Review of a minibinder series against bacterial single-stranded DNA-binding protein

Target, a bacterial single-stranded DNA-binding protein: MATATVAEDRGPEPLNAVQLRGRISAVPQTRELPSGDLVVTFRVAVPRPRRRGGGSRAVVDAIDIACWTARTRGYAVRLAVGDAVEVEGALRRRFFASGDGRVSRYEVEASTLRRPRPVRRG

Starting binder, 87 residues: NTEEYRQALNYIDEIVPMVAKDQLEGPTGIKVLSATLDKDIVYATAKYKDKNGNKKEMIMKLEVMPDLEKAKSGGPLISFYPLEIIQ

A model of the two together, with the target as the first chain:
Amino acid sequence: MATATVAEDRGPEPLNAVQLRGRISAVPQTRELPSGDLVVTFRVAVPRPRRRGGGSRAVVDAIDIACWTARTRGYAVRLAVGDAVEVEGALRRRFFASGDGRVSRYEVEASTLRRPRPVRRG
Amino acid sequence: NTEEYRQALNYIDEIVPMVAKDQLEGPTGIKVLSATLDKDIVYATAKYKDKNGNKKEMIMKLEVMPDLEKAKSGGPLISFYPLEIIQ
Repeated sequence: MATATVAEDRGPEPLNAVQLRGRISAVPQTRELPSGDLVVTFRVAVPRPRRRGGGSRAVVDAIDIACWTARTRGYAVRLAVGDAVEVEGALRRRFFASGDGRVSRYEVEASTLRRPRPVRRG
Repeated sequence: NTEEYRQALNYIDEIVPMVAKDQLEGPTGIKVLSATLDKDIVYATAKYKDKNGNKKEMIMKLEVMPDLEKAKSGGPLISFYPLEIIQ
């Protein structure tokens, strides 16, 4: 029997993974920080499935996306409102402050942006 | 520009406890001892008690980003991104 030197003995690997598919709902914004870092942010509108027998009003989740790598920034700056996109990334919590109060919300830090594949209905 | 980043320091006493409660296990008695700004990074030194009641100290690194949107009052809205907690 092999000893406990096998890497698989180190307990569970952490997982923070998000996958979204939707349409751009606001023009991507590029920001340059004093550090010289660049970030591109945009918003993806993700429709929720309608409930059977429910009302006619569609519900959409508006999800904030942040792009910190050259690859994701380069893709993001070419997006326009209404474009379809698939996003892979991780949930990140950011905190806000102003004279009006303090709040927090989650956003997705993108690792991959791509064109969605055509969907086949089952 | 630079002034909005300096204004972030005005909020550190409130932000650090929020972040600590979110990111650490059961901290209490969180008190900021000092904070400095280097470009867009705030370094805040704080003390707290851990979940077992032991006294601890930390350095919290926060990246600051003034939002493009304004607060309801018309003043700046400032985002803080936790980068690291050093103990």

The site lay mostly on the target's strands. In the starting model, binder strand 4 paired with the target backbone at F95 and A97, while binder helix 1 covered those two side chains and reached the target's R93 and R102. Binder strand 3 and nearby loops met a second patch, running from the target's Q29 to D37. Structures and outcomes alike were computed, and no measured affinity supports them. Each mutant was made from the current lead, initially the starting binder, and compared with it.

1. E14D shortened an acidic side chain in binder helix 1 that lay against the target's R102 and formed a salt bridge with it. The result was a predicted gain, and the mutant became the current lead. Aspartate kept both interactions, and farther away the binder's Y81 acquired a hydrogen bond to the target's R92. A shorter side chain may lose less freedom on pairing with arginine, but the unchanged local contacts did not establish a cause.

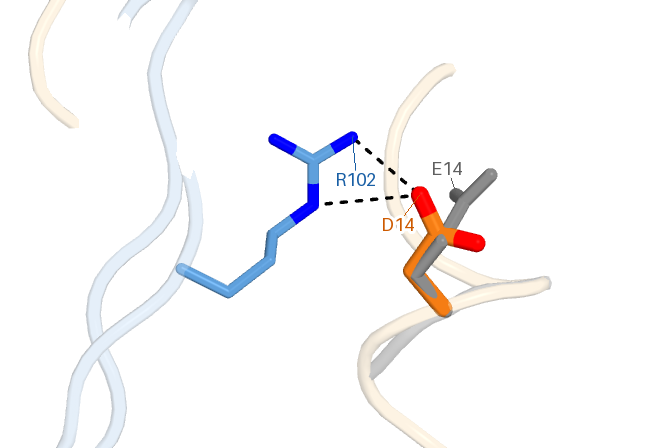
Binder replacement E14D beside target R102, with the old side chain in gray, the new one in orange and the target in blue. Only one of the repeated predictions is pictured each time, with dashes for its possible hydrogen bonds; some don't hold up in repeat predictions, and the text doesn't count them.

2. Y81D replaced a tyrosine in binder strand 4 that rested against the target's R92 and R94 and hydrogen-bonded to the former. This mutant was a far poorer predicted binder and was dropped. Its complex could not be modelled reliably, so no new contacts could be assigned. Although aspartate complements arginine in charge, it probably could not supply the reach and broad packing surface of the ring.

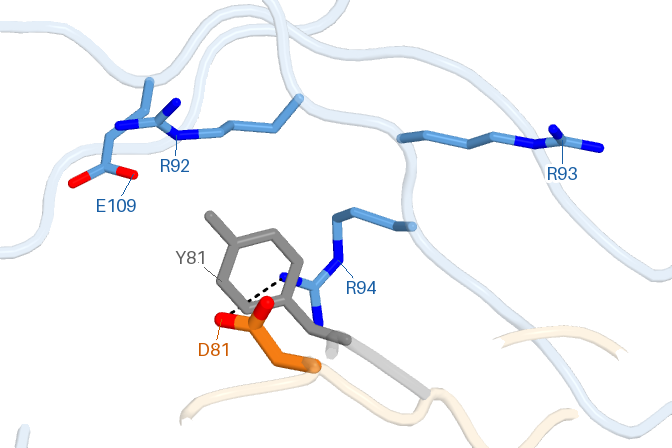
Binder replacement Y81D with target R92, R93, R94 and E109.

3. L77Y put a larger, aromatic side chain in the binder loop before strand 4, where leucine touched the target's F96. The replacement was predicted to be harmful and was not kept. Tyrosine lay against the target's S98 instead. The binder's L68 also lost contact with target Q29 and R31, and the backbone of binder K72 lost its hydrogen bond to target D100. The ring may have fitted poorly beside the phenylalanine and displaced the surrounding loop.

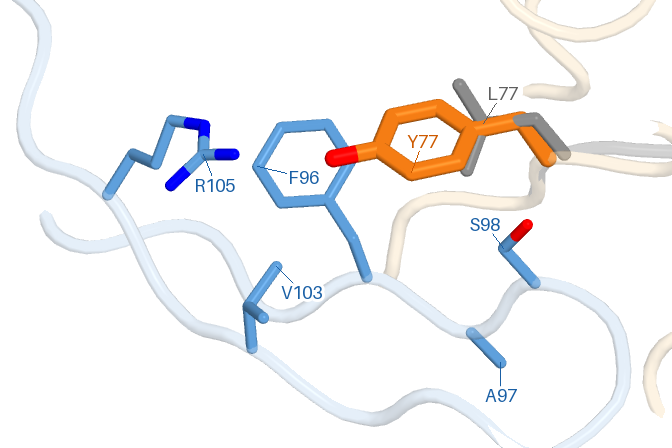
Binder replacement L77Y with target F96, A97, S98, V103 and R105.

4. E63R reversed a charge in binder strand 3, where glutamate touched the target's W68 and sat near the similarly charged D37. A predicted gain followed, and E63R joined E14D in the current lead. Arginine formed a salt bridge with target D37 and lay against target L33 and W68. The target's S35 gained contact with binder K39 and hydrogen bonds from binder D40, although binder Y81 let go of target R92. Turning a repulsion into an attraction was the likeliest source of the benefit.

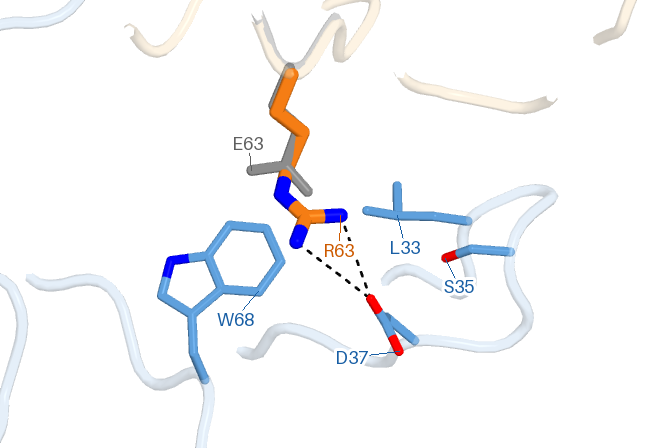
Binder replacement E63R with target L33, S35, D37 and W68.

5. A71K introduced a long, positive side chain at a binder loop position that only grazed the target's S98 and D100. Predicted binding was essentially unchanged, so alanine stayed. Lysine found no lasting partner, despite the nearby aspartate. Binder Y11 lost contact with target S98, and binder D14 lost its packing and salt bridge with target R102. The contacts did not explain why those losses carried no evident cost.

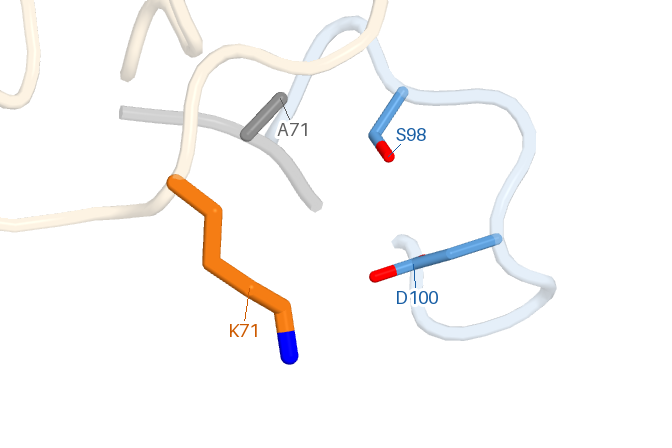
Binder replacement A71K with target S98 and D100.

6. M65L exchanged one hydrophobic residue for another in binder strand 3, where methionine lay against the target's R31 and L33. It was predicted to be harmless but offered no advantage, and the current lead stood. Leucine touched the same residues, which suggested that either nonpolar shape could cover this patch.

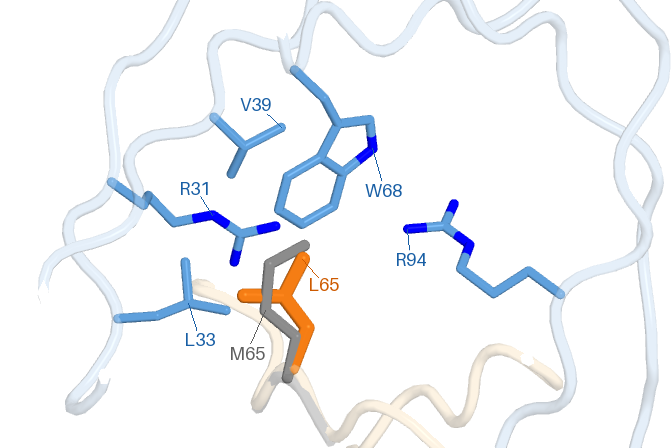
Binder replacement M65L with target R31, L33, V39, W68 and R94.

7. S79E added a negative charge to binder strand 4, at a serine that hydrogen-bonded to the target's R94 and touched both it and F96. The prediction stayed about level, and the replacement was not adopted. Glutamate kept the packing and made a salt bridge with target R94. Among other shifts, binder Y81 traded its hydrogen bond to target R94 for one to target E109 and regained contact with target R92. The new bridge may simply have substituted for the hydrogen bonds that the arginine gave up.

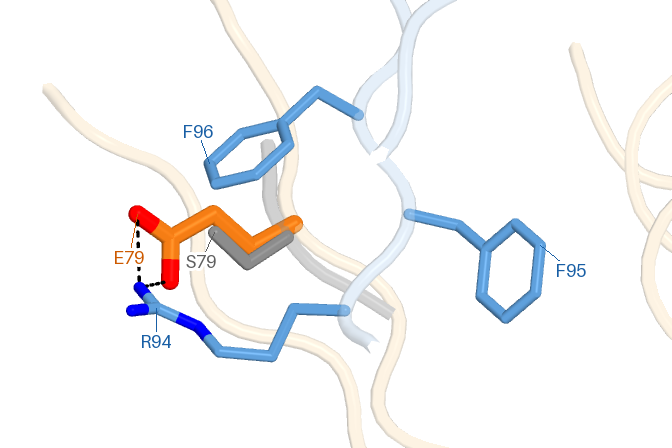
Binder replacement S79E with target R94, F95 and F96.

8. I78Y changed a residue in binder strand 4 whose backbone hydrogen-bonded to that of the target's A97. The outcome was a predicted loss, and isoleucine was retained. Tyrosine only skimmed target F95, F96 and A97, and the backbone bond was gone. Helix contacts shifted too: binder Y11, D14 and D22 lost packing against target S98, R102 and R93 respectively, while binder I15 reached target F95. The bulky ring probably disturbed both the strand pairing and the seating of the helix.

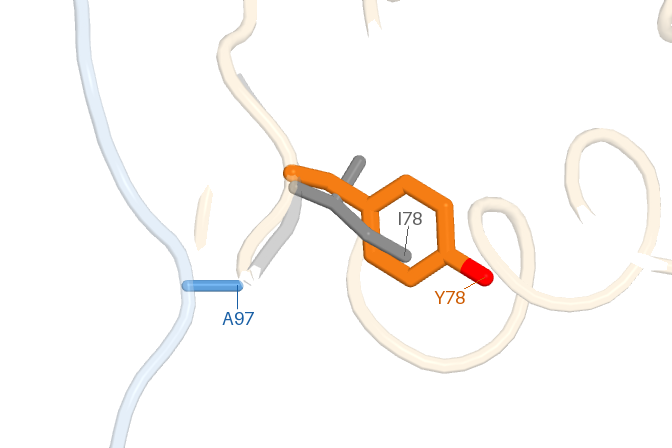
Binder replacement I78Y with target A97.

9. D67E lengthened an acidic residue in the binder loop after strand 3, where aspartate formed a salt bridge with the target's R94. The mutant was a better predicted binder and became the current lead, now E14D+E63R+D67E. Glutamate preserved the bridge and also lay against target F96. Its extra methylene group plausibly let it reach the aromatic ring without giving up the arginine.

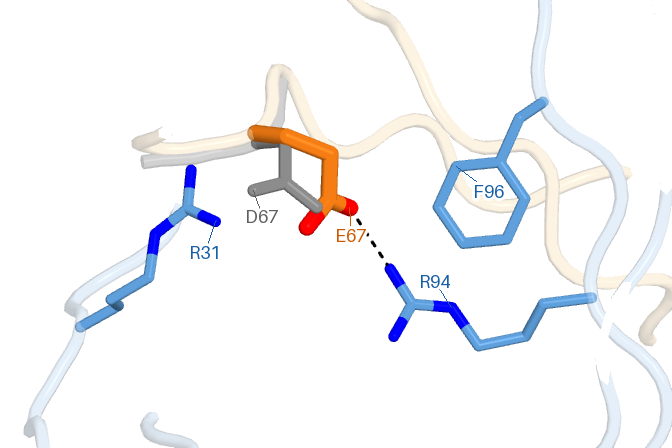
Binder replacement D67E with target R31, R94 and F96.

10. P76S removed a binder loop proline that had only marginal contact with the target's A97 and S98. The replacement was predicted to be neutral and was left out. Serine remained just as peripheral, while binder Y11 gained a hydrogen bond to the backbone of target G99. The loop apparently did not depend on proline's rigidity at this point.

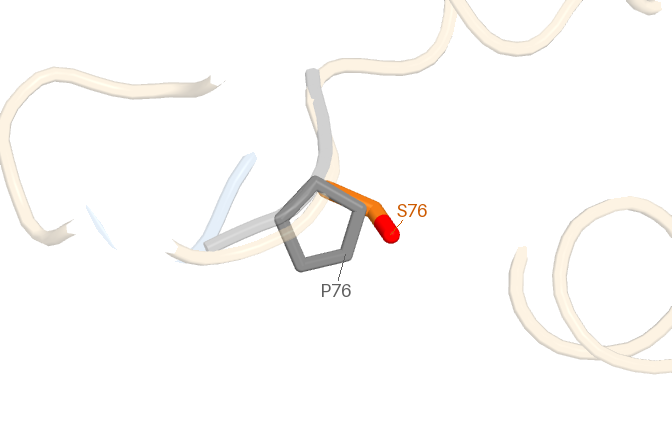
Binder replacement P76S, with no target residue near enough to be drawn.

11. L68P placed a proline in the same binder loop, at a leucine that touched the target's Q29. This brought a predicted loss, leaving the current lead in place. Proline made no persistent contact, and the backbones of binder K72 and S73 lost their hydrogen bonds to target D100. Binder G74 bonded to target G99 and D100 instead, and binder E67 gained a salt bridge with target R31. Proline's restricted backbone probably pushed the loop into a less favorable arrangement, for which the new contacts did not compensate.

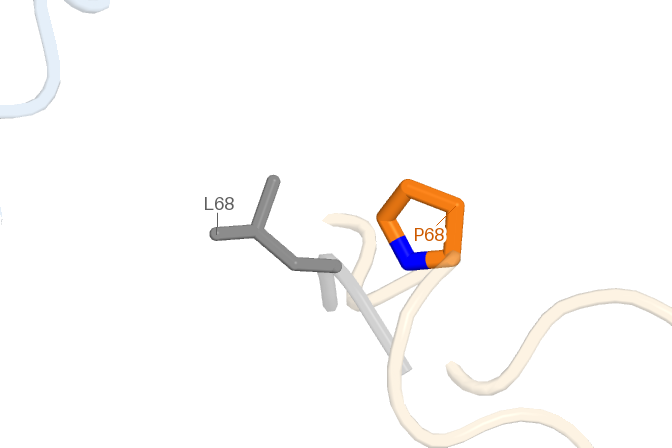
Binder replacement L68P, with the old binder laid onto the new pose and no target residue near enough to be drawn.

12. I78M put a flexible, unbranched side chain at the binder strand 4 position that paired with the backbone of the target's A97. Neither a gain nor a loss was predicted, and isoleucine stayed. Methionine preserved the backbone hydrogen bond, and binder F80 gained contact with target A97. Taken with I78Y, this suggested that the position could vary as long as its side chain allowed the strands to pair.

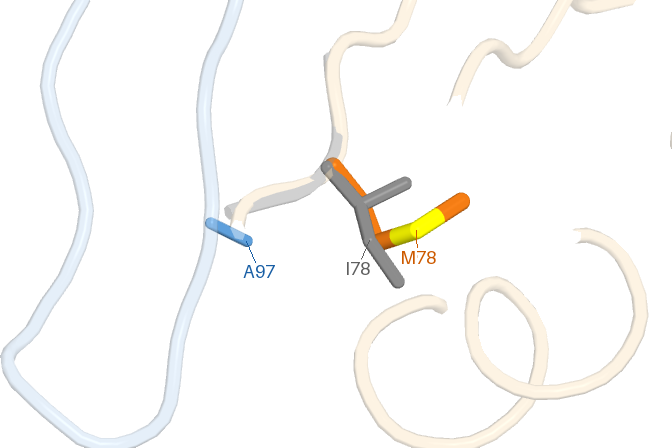
Binder replacement I78M with target A97.

13. E69K reversed the charge of a binder loop residue that only brushed the target's R105. The swap was predicted to be harmless, though it was not carried forward. Lysine had no stable contact with the target. Both side chains were probably too exposed to solvent for their charge to matter much.

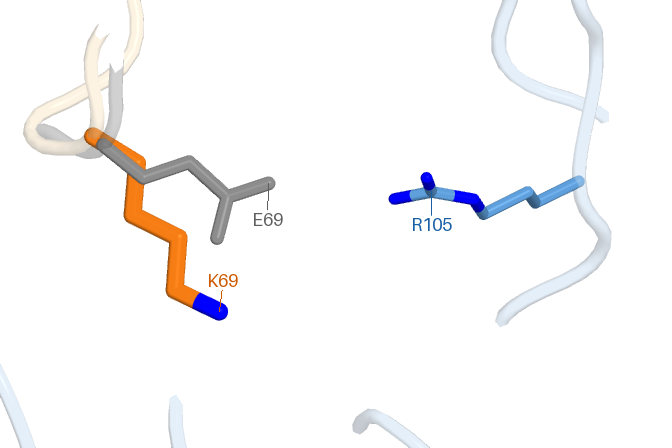
Binder replacement E69K with target R105.

14. E67L removed the charge from the binder loop glutamate that formed a salt bridge with the target's R94 and touched its F96. The mutant was a comparable predicted binder, and the current lead kept glutamate. Leucine held the contact with target F96 without the bridge, while binder M65 and L77 lost contact with target W68 and F96 respectively. Glutamate and leucine both reached the ring whereas aspartate did not, so packing may have mattered more here than charge.

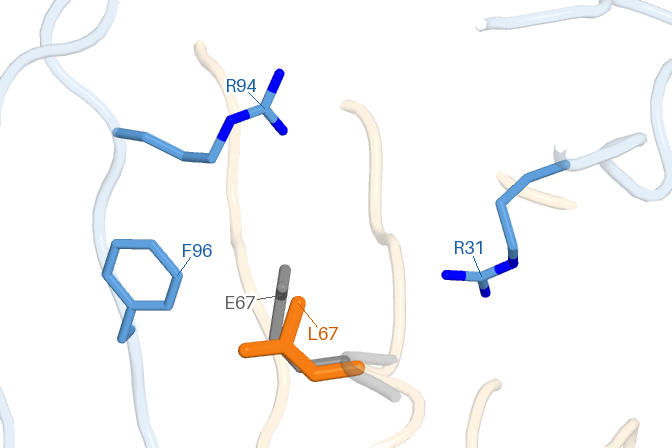
Binder replacement E67L with target R31, R94 and F96.

15. L77V shortened the binder loop residue that rested on the target's F96. Predicted binding held steady, and leucine was retained. Valine still reached target F96 and also touched target S98. Tyrosine had touched that serine too but had left the phenylalanine, suggesting that a modest aliphatic side chain suited this space better than a large ring.

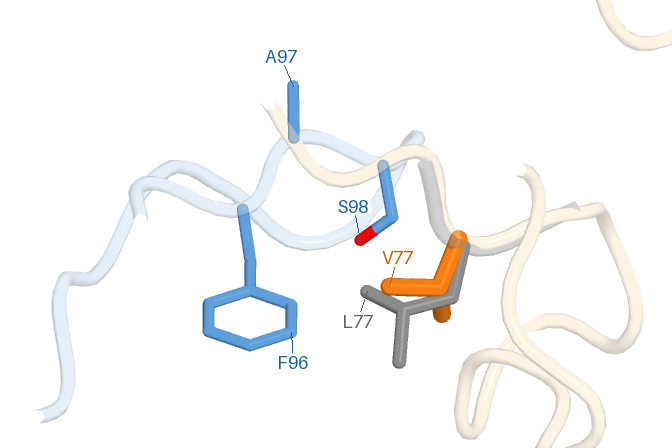
Binder replacement L77V with target F96, A97 and S98.

16. Y5D replaced a tyrosine early in binder helix 1 that lay against the target's P34. It was predicted to be harmful and was set aside. Aspartate made no lasting contact, and binder D40 lost its hydrogen bond to the backbone of target S35, although binder Y11 gained one to the backbone of target G99. Aromatic rings stack well on proline, and losing that cover probably loosened the hold on this target loop.

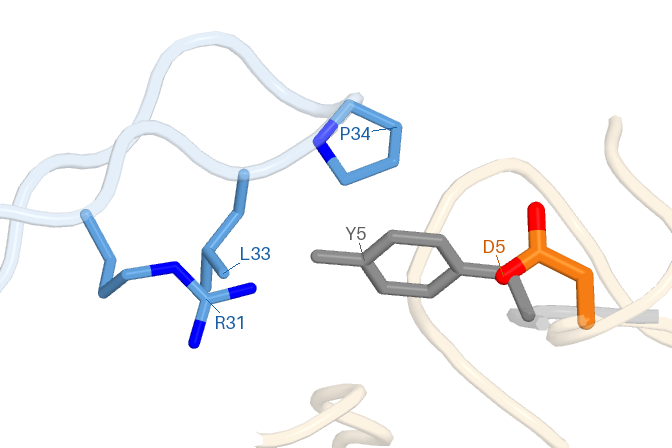
Binder replacement Y5D with target R31, L33 and P34.

17. K39L substituted a nonpolar residue for a binder loop lysine that touched the target's P34 and S35. There was no appreciable predicted change, and lysine remained. Leucine made the same contacts, so lysine had probably contributed through its hydrocarbon stem more than its charged tip.

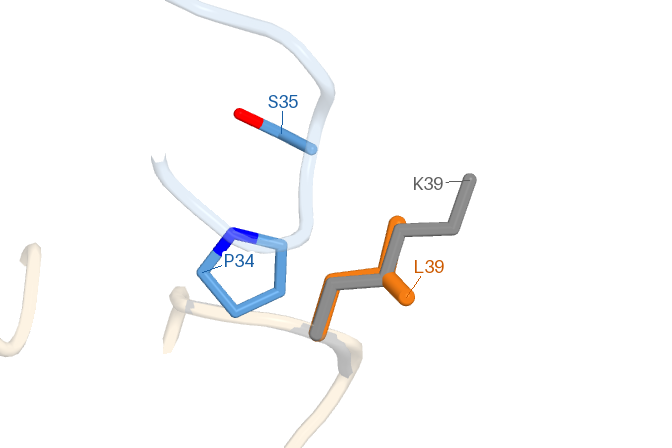
Binder replacement K39L with target P34 and S35.

18. D40F put an aromatic ring in place of a binder loop aspartate. That aspartate touched the target's L33 and P34, hydrogen-bonded to the side chain and backbone of target S35, and sat near the like charge of target D37. The mutant was a poorer predicted binder and was rejected. Phenylalanine lay against target L33, P34 and S35 without the hydrogen bonds. Binder R63 lost its salt bridge with target D37 and its contact with target L33, and binder K39 left target P34, while binder Y11 gained a bond to the backbone of target G99. The polar network was probably worth more than relief from the charge repulsion.

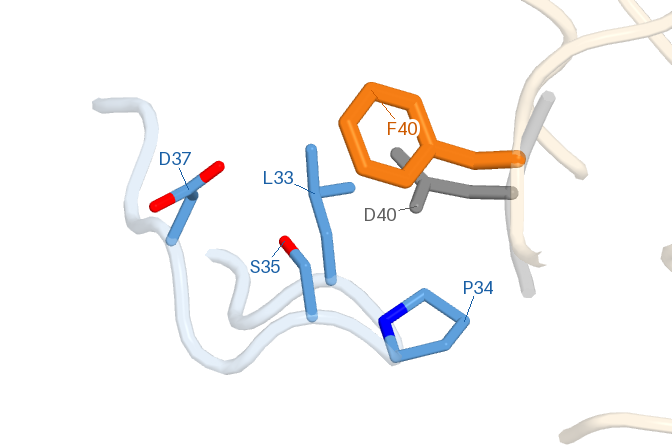
Binder replacement D40F with target L33, P34, S35 and D37.

The best design overall was E14D+E63R+D67E, a far better predicted binder than the start, with a confidently modelled interface.

Its sequence: NTEEYRQALNYIDDIVPMVAKDQLEGPTGIKVLSATLDKDIVYATAKYKDKNGNKKEMIMKLRVMPELEKAKSGGPLISFYPLEIIQ

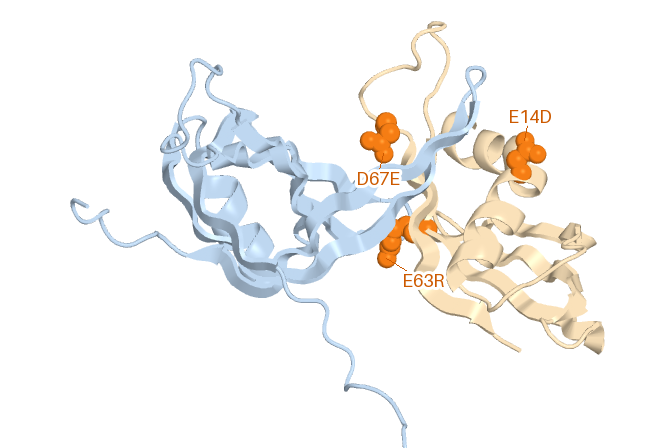
The whole final complex, with the target in pale blue, the binder in pale orange and the side chains that differ from the start as orange spheres.

The predictions favored a binder that paired a strand with the target's F95 and A97, here through the backbones of binder F80 and I78, and covered those target residues with the large, mostly nonpolar side chains of binder Y11, I15, M18 and V19. Binder position 78 accepted isoleucine or methionine, and position 77 leucine or valine beside target F96. Binder position 67 did best with enough reach to touch that same ring, as glutamate or leucine. Tyrosine was preferred to aspartate at binder position 5, against target P34, and especially at position 81, against target R92 and R94.

Around that core, the predictions favored arginine at binder position 63 opposite target D37, aspartate at binder position 14 opposite target R102, and a hydrogen-bonding aspartate at binder position 40 beside target S35. Binder positions 39, 65, 69, 71, 76 and 79 each tolerated the one alternative tried, without benefit. The models argued against trading the packing tyrosines for short acids, placing bulky rings at binder positions 40, 77 or 78, and putting proline at binder position 68.